Client: The target is a two-component system response regulator from Gammaproteobacteria, or possibly one domain of it.

Target sequence: MSDDKSNYSRSGSIKNILIADDSNTERTHLKKILESAGYVVTEAPSGSKAFELAKSNMPDLILLDIIMDDGDGYQTCRKLKRAPETSDIPVIMVSSKQNDVDRKWALKLGALDYIVKPYNDEDLIQRLSEV

Starting minibinder: SERRERVIQRLVDQLDELMDRLEALGPSARKYNAISSYFRSFVGDALDNGDLDALERFDSEDLDRLIRYMLRERRR

In silico complex, binder last:
Amino acid sequence: MSDDKSNYSRSGSIKNILIADDSNTERTHLKKILESAGYVVTEAPSGSKAFELAKSNMPDLILLDIIMDDGDGYQTCRKLKRAPETSDIPVIMVSSKQNDVDRKWALKLGALDYIVKPYNDEDLIQRLSEV
Amino acid sequence: SERRERVIQRLVDQLDELMDRLEALGPSARKYNAISSYFRSFVGDALDNGDLDALERFDSEDLDRLIRYMLRERRR
Repeated sequence: MSDDKSNYSRSGSIKNILIADDSNTERTHLKKILESAGYVVTEAPSGSKAFELAKSNMPDLILLDIIMDDGDGYQTCRKLKRAPETSDIPVIMVSSKQNDVDRKWALKLGALDYIVKPYNDEDLIQRLSEV
Repeated sequence: SERRERVIQRLVDQLDELMDRLEALGPSARKYNAISSYFRSFVGDALDNGDLDALERFDSEDLDRLIRYMLRERRR
């Protein structure tokens, strides 16, 4: 039975989302969620690639995993916010870490929000619609 | 509590200083990325255990000493 899940469509101002995660499984899962909600997704397997793609694609939003071997999410977020060409792009950190220091550090670096894994798909989409 | 929040804010400021030093080192900062992760884990564990005394004892001189040790700097 197909329900009215169409109520979880993308925000009117956000169309293109860059996702950065070095886990193929987690990145593919997130991409499917976002595409089902109507977003266009660009993928980065590392923080270094996320920065390059943010500059070239100028996404409307970046979802950035913290734990990555090549340019972790904190360093990547800091770099994005210090570069004039990408500093206005909102960044949401996604992490399995749940403590006050990691959250406060992310916000100090300029992240808009901090989402703890595992997340509920509908809750994720709703939070994105409020960006 | 106010004590906990002051400790957290000071440690966040120290992380910011560490990241500035890592950026200034460029590609040679891979070891410092590991140190930053280690330092954040130390802070997280102490917070989970409620060990604010350990966190308050860690100051800017301890951060400097950690950085010097990981650089293995010798006077030239």

Consultant: All structures and binding outcomes here are computed predictions, not measurements.

Client: Is the D16P variant predicted to bind better than the starting design, worse, or the same?

Consultant: About the same, so the start remains the incumbent. In helix 1, the binder's D16 forms a salt bridge with target R78 and rests against W105. Proline gives up that charge, but the variant's placement is too uncertain to show what replaces it.

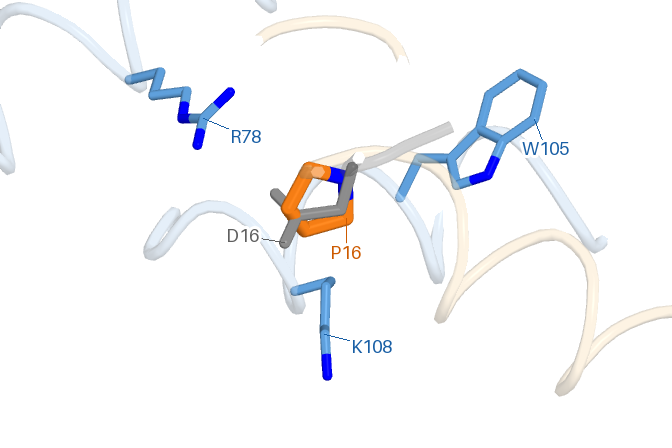
D16P, with the old side chain in gray, the new one in orange, and target R78, W105 and K108 in blue. These views use one predicted model apiece and draw its polar contacts as dashes; the text goes by what most predictions agree on, which may be fewer bonds.

Client: What does Y38E do to the predicted strength of the complex?

Consultant: Nothing notable, and it is not kept. The binder's Y38, in helix 2, has no consistent contact with the target, so there may be little to lose. The variant has no dependable pose.

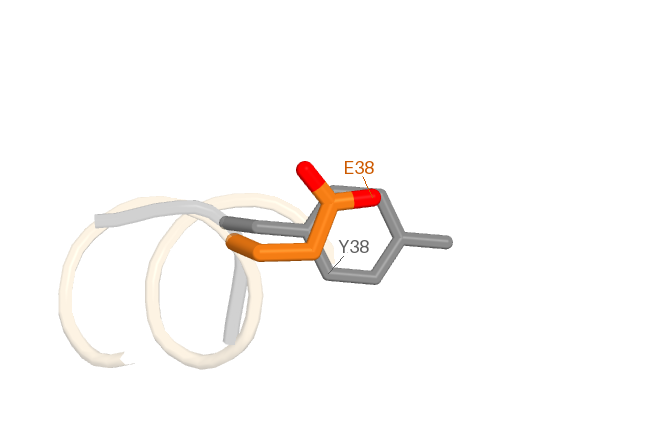
Y38E, with no target residue near enough to draw.

Client: Is V12H a predicted improvement or a regression?

Consultant: A regression. In helix 1, the binder's V12 sits against target W105 and K108. Histidine is larger and more polar and may fit poorly there, though no reliable pose confirms this.

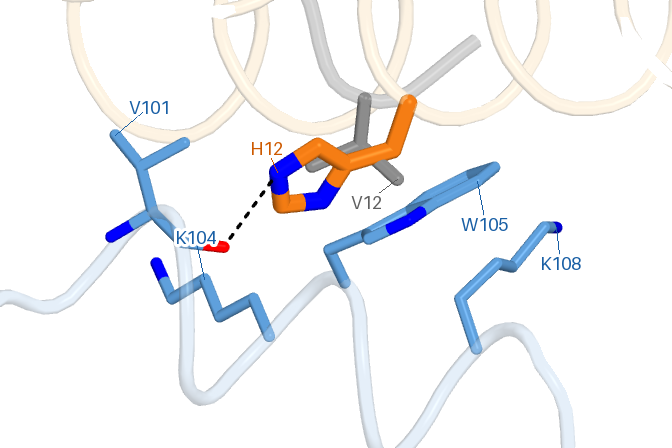
V12H with target V101, K104, W105 and K108.

Client: How would D16P+F39Y change the binder's engagement with the target?

Consultant: It greatly strengthens predicted engagement and becomes the incumbent. In helix 2, the binder's F39 had no stable contact, whereas Y39 lies against target W105. P16 trades the salt bridge for a backbone hydrogen bond to target R78 and packing on K108. The interface also shifts: the binder's L11 backbone hydrogen-bonds to W105, and its L15 and M19 reach target L109, while some contacts with V101, D102 and W105 go. Since D16P alone changes little, I infer that F39Y matters, by itself or together with the proline.

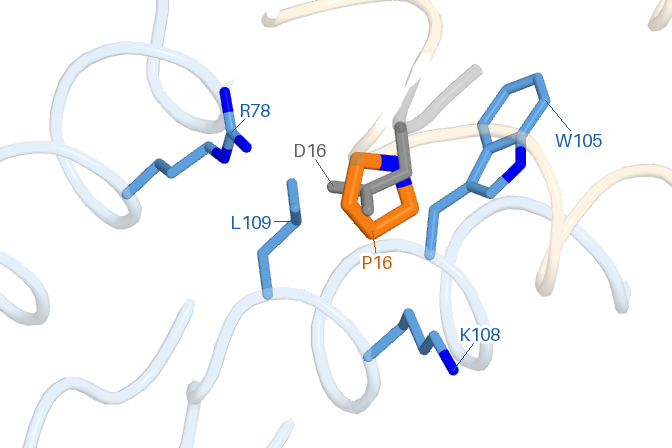
D16P with target R78, W105, K108 and L109.

Client: Should N33R bind better than the incumbent, worse, or the same?

Consultant: Worse, by prediction. In helix 2, the binder's N33 hydrogen-bonds to the backbone of target D69, in a loop. Arginine instead packs on D69 and forms a salt bridge. A short, well-placed polar group may be worth more here than a flexible charged one.

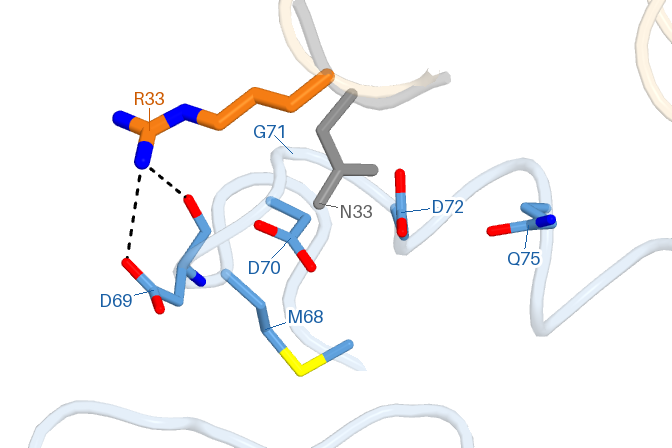
N33R with target D69, D72, Q75 and neighboring residues.

Client: What does Y32H+S36N do to the complex?

Consultant: It sharply weakens the predicted complex. In helix 2, the binder's Y32 leans on target Q75 and its S36 hydrogen-bonds to target D72. Both replacements only graze those partners, and the hydrogen bonds from binder L11 and N33 disappear. This helix probably sits less snugly, but neither mutation can be singled out.

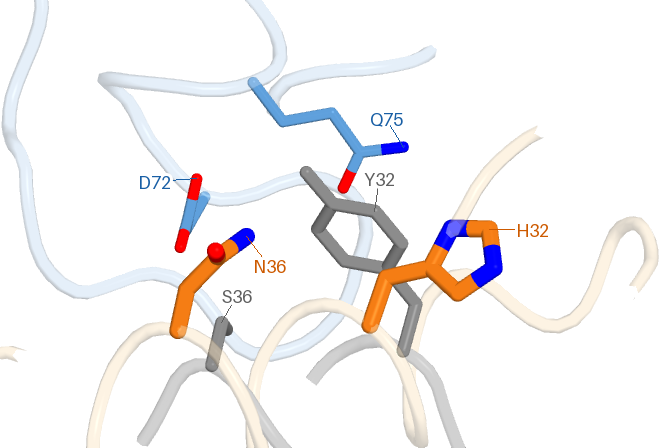
Y32H+S36N with target D72 and Q75.

Client: Is Y39E+D48N an improvement or a regression?

Consultant: A large predicted regression, with no trustworthy pose. The binder's D48, in helix 2, only brushes target N99, while its Y39 packs on target W105. Replacing that aromatic ring with a charge is the likelier cause, though the mutations are not separated.

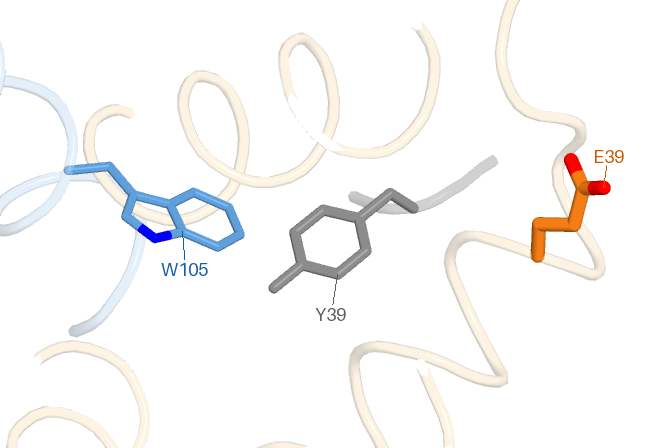
Y39E laid onto the earlier design's pose, with target W105.

Client: How would Y32L+G44L change engagement?

Consultant: It weakens predicted engagement considerably. The binder's L32 still touches target Q75, and L44, also in helix 2, reaches target V101 where glycine only skimmed N99. But binder L11, P16 and N33 lose their hydrogen bonds, and its E5 nears the like-charged target D100, despite gaining a salt bridge to K104. Either mutation could be shifting the binder.

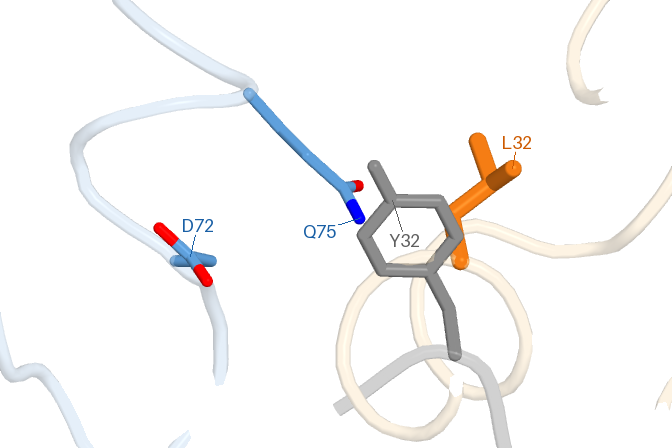
Y32L with target D72 and Q75.

Client: Is S36L better, worse, or the same for binding?

Consultant: Better in the predictions, making it the incumbent. The binder's position 36 gives up its hydrogen bond to target D72 and packs against that residue instead. Binder M19 gains contact with target Y74, although helix 1 loses some other contacts. Leucine may fill the space better than serine, so a neighboring acid need not call for a polar partner.

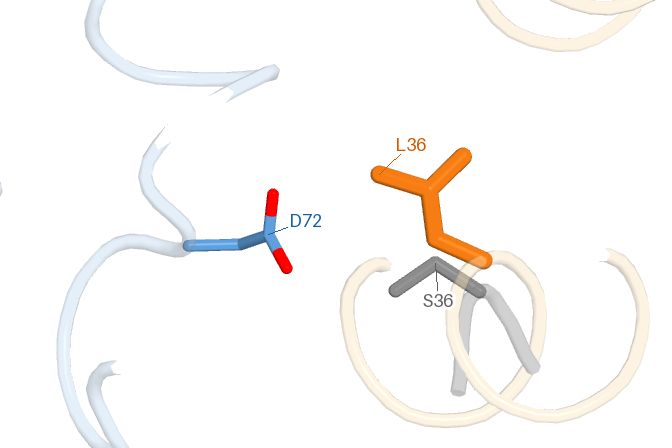
S36L with target D72.

Client: What does V43F do to the strength of the complex?

Consultant: It is predicted to weaken it severely. In the incumbent, the binder's V43 in helix 2 nestles against target W105. Phenylalanine is probably too bulky, but the variant cannot be placed with confidence.

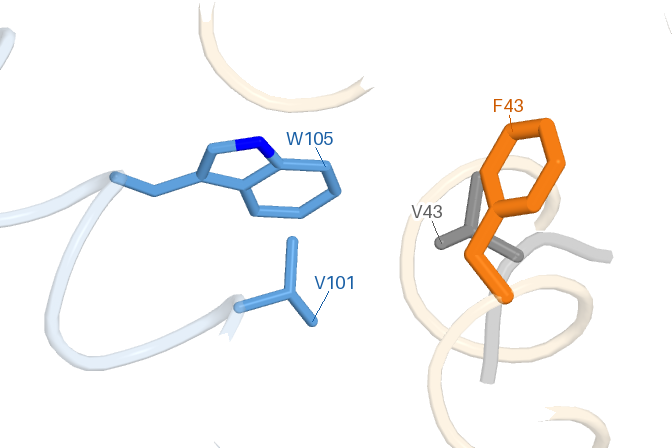
V43F with target V101 and W105.

Client: Is M19L an improvement or a regression?

Consultant: A predicted regression. From helix 1, the binder's M19 spans target Y74, Q75, R78 and L109. Leucine keeps only R78 and L109, and binder R40 switches its salt bridge from target D72 to D102. Methionine's longer, unbranched chain seems better able to cover this patch.

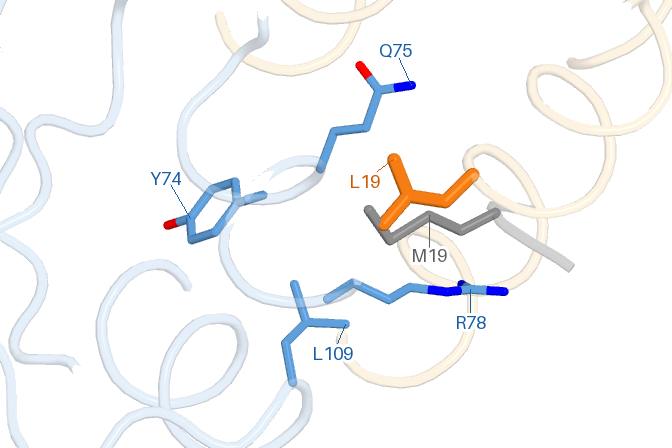
M19L with target Y74, Q75, R78 and L109.

Client: How would R40Y change engagement?

Consultant: It strengthens predicted engagement and takes over as the incumbent. In helix 2, the binder's R40 forms a salt bridge with target D72 and packs on Y74 and W105. Tyrosine keeps all those partners, now hydrogen-bonding to D72 and packing against it. Binder N33 and L36 also gain contact with target Q75, and V12 regains W105. A rigid ring with a polar tip plausibly suits a site where aromatics adjoin an acid.

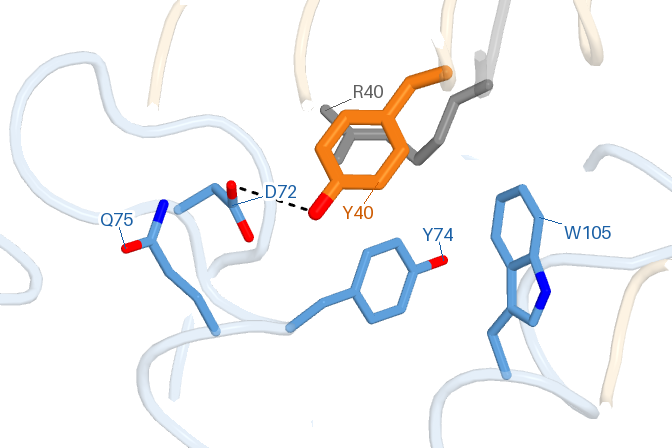
R40Y with target D72, Y74, Q75 and W105.

Client: Is L15M better than the incumbent, worse, or the same?

Consultant: Far worse in predicted binding. In helix 1, the binder's L15 packs on target Y74 and W105. Methionine keeps both and adds L109, but binder N33 and L36 lose target Q75, and E5 approaches the like-charged D100. Leucine's shape may seat the binder better, though the contacts hardly explain so large a drop.

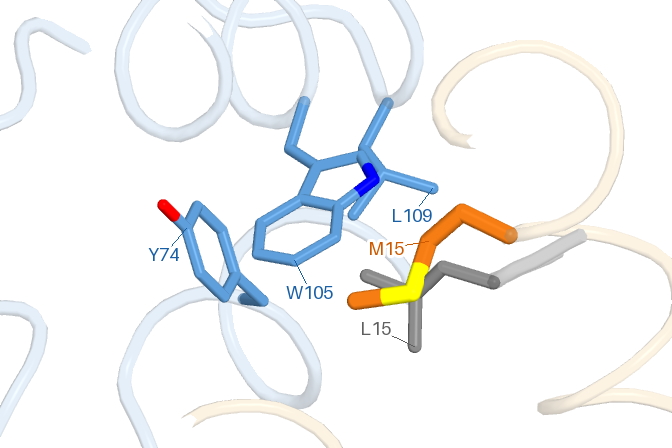
L15M with target Y74, W105 and L109.

Client: What does L15M+P16D do to the complex?

Consultant: It markedly weakens the predicted complex. The binder's D16 restores the salt bridge to target R78 and still touches K108, but M15 trades target Y74 for L109, and binder M19 loses Q75. L15M alone already costs a great deal, so we learn only that aspartate does not rescue it.

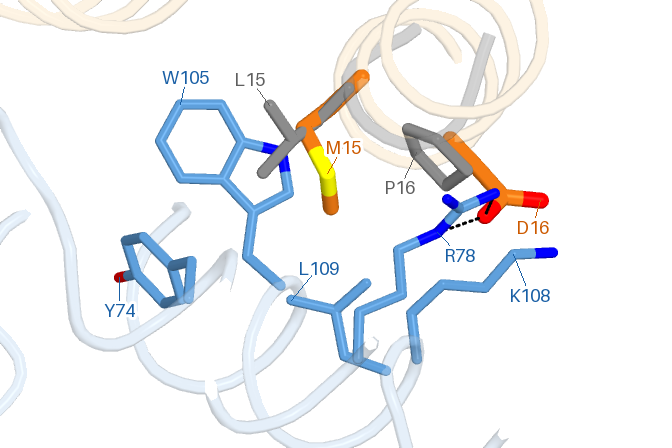
L15M+P16D with target Y74, R78, W105, K108 and L109.

Client: Is E2A an improvement or a regression?

Consultant: Neither; it is predicted to perform on par, and the incumbent stays. At the start of the binder's helix 1, neither side chain holds a contact with the target.

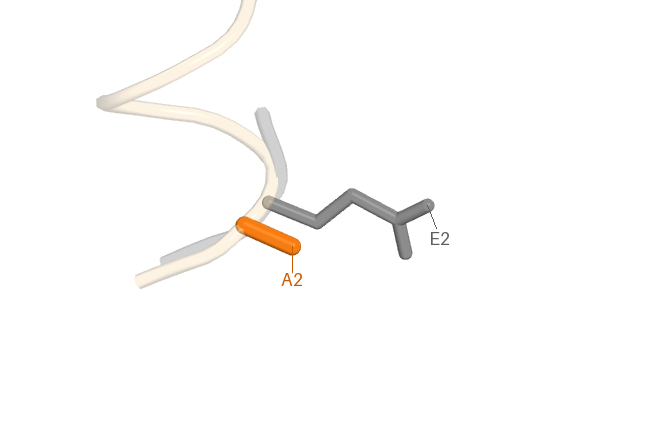
E2A, with no target residue close enough to show.

Client: How would E23F change engagement?

Consultant: It weakens predicted engagement. In helix 1, the binder's E23 forms salt bridges with target R78 and R82, whereas phenylalanine finds no lasting partner. Binder D20 picks up R82, apparently without making up for the lost charge.

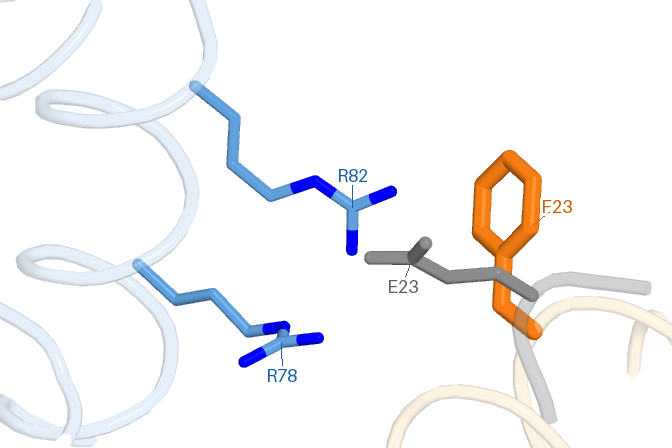
E23F with target R78 and R82.

Client: Is A29D+D62S better, worse, or the same?

Consultant: About the same in predicted binding, so it is not adopted. The binder's positions 29, in helix 2, and 62, in helix 4, stay clear of the target before and after. Binder M19 and L36 lose their packing on target Q75, suggesting that those particular contacts are dispensable.

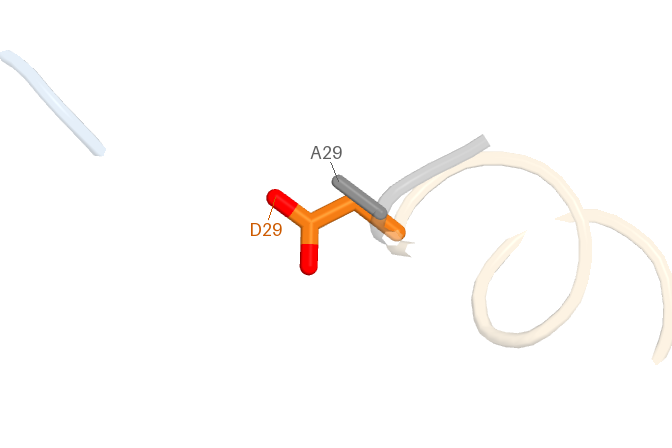
A29D, with no target residue within drawing range.

Client: What does D20G do to the strength of the complex?

Consultant: It greatly weakens it in the predictions. In helix 1, the binder's D20 forms a salt bridge with target R78. Glycine removes the charge and may also loosen the helix. Without a credible pose, I cannot separate those effects.

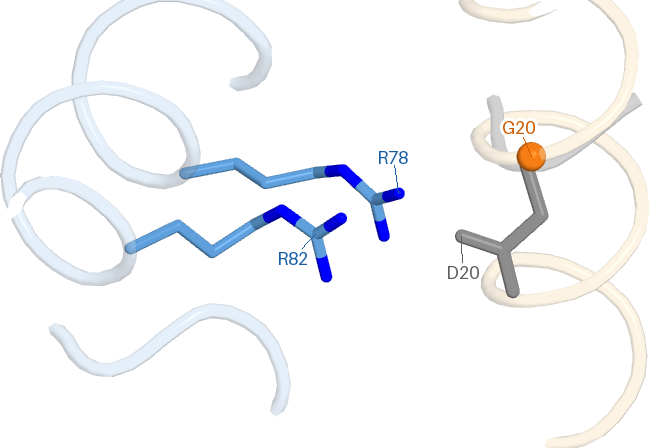
D20G laid onto the earlier design's pose, with target R78 and R82.

Client: Which design is best overall?

Consultant: The one carrying D16P+F39Y+S36L+R40Y. It is predicted to bind far better than the start, with a confidently modelled interface.

Final sequence: SERRERVIQRLVDQLPELMDRLEALGPSARKYNAILSYYYSFVGDALDNGDLDALERFDSEDLDRLIRYMLRERRR

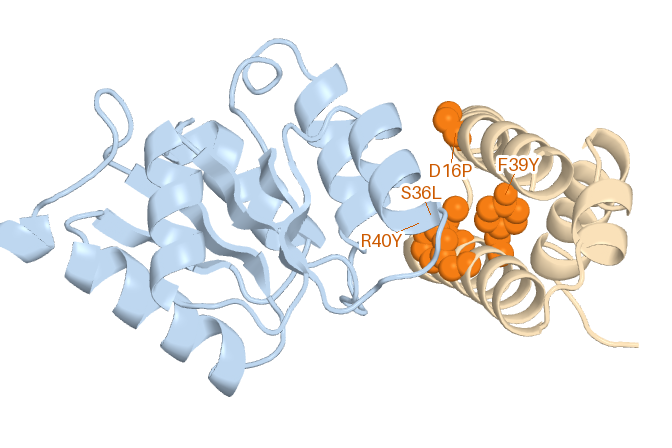
The final complex, with the target in pale blue, the binder in pale orange, and side chains that differ from the start as orange spheres.

Client: What does this target want from a binder?

Consultant: The predictions favor close-fitting cover over target W105 and Y74. On the binder, that means compact valines at 12 and 43, leucine at 15, a long methionine at 19, and tyrosines at 39 and 40, the latter also hydrogen-bonding to target D72. Proline at 16 accompanies Y39 but shows no benefit alone.

Around target D69, D72 and Q75, they favor the binder's short, polar N33 and nonpolar L36. Its Y32 is worth keeping, although both losing replacements come with another mutation. Acids at binder positions 20 and 23 are favored opposite target R78 and R82.

They argue against extra bulk at binder positions 12 and 43, swapping leucine and methionine at 15 or 19, removing those acids, and probably a charge at 39. An added salt bridge or contact is no assurance of better predicted binding, especially when existing contacts are displaced.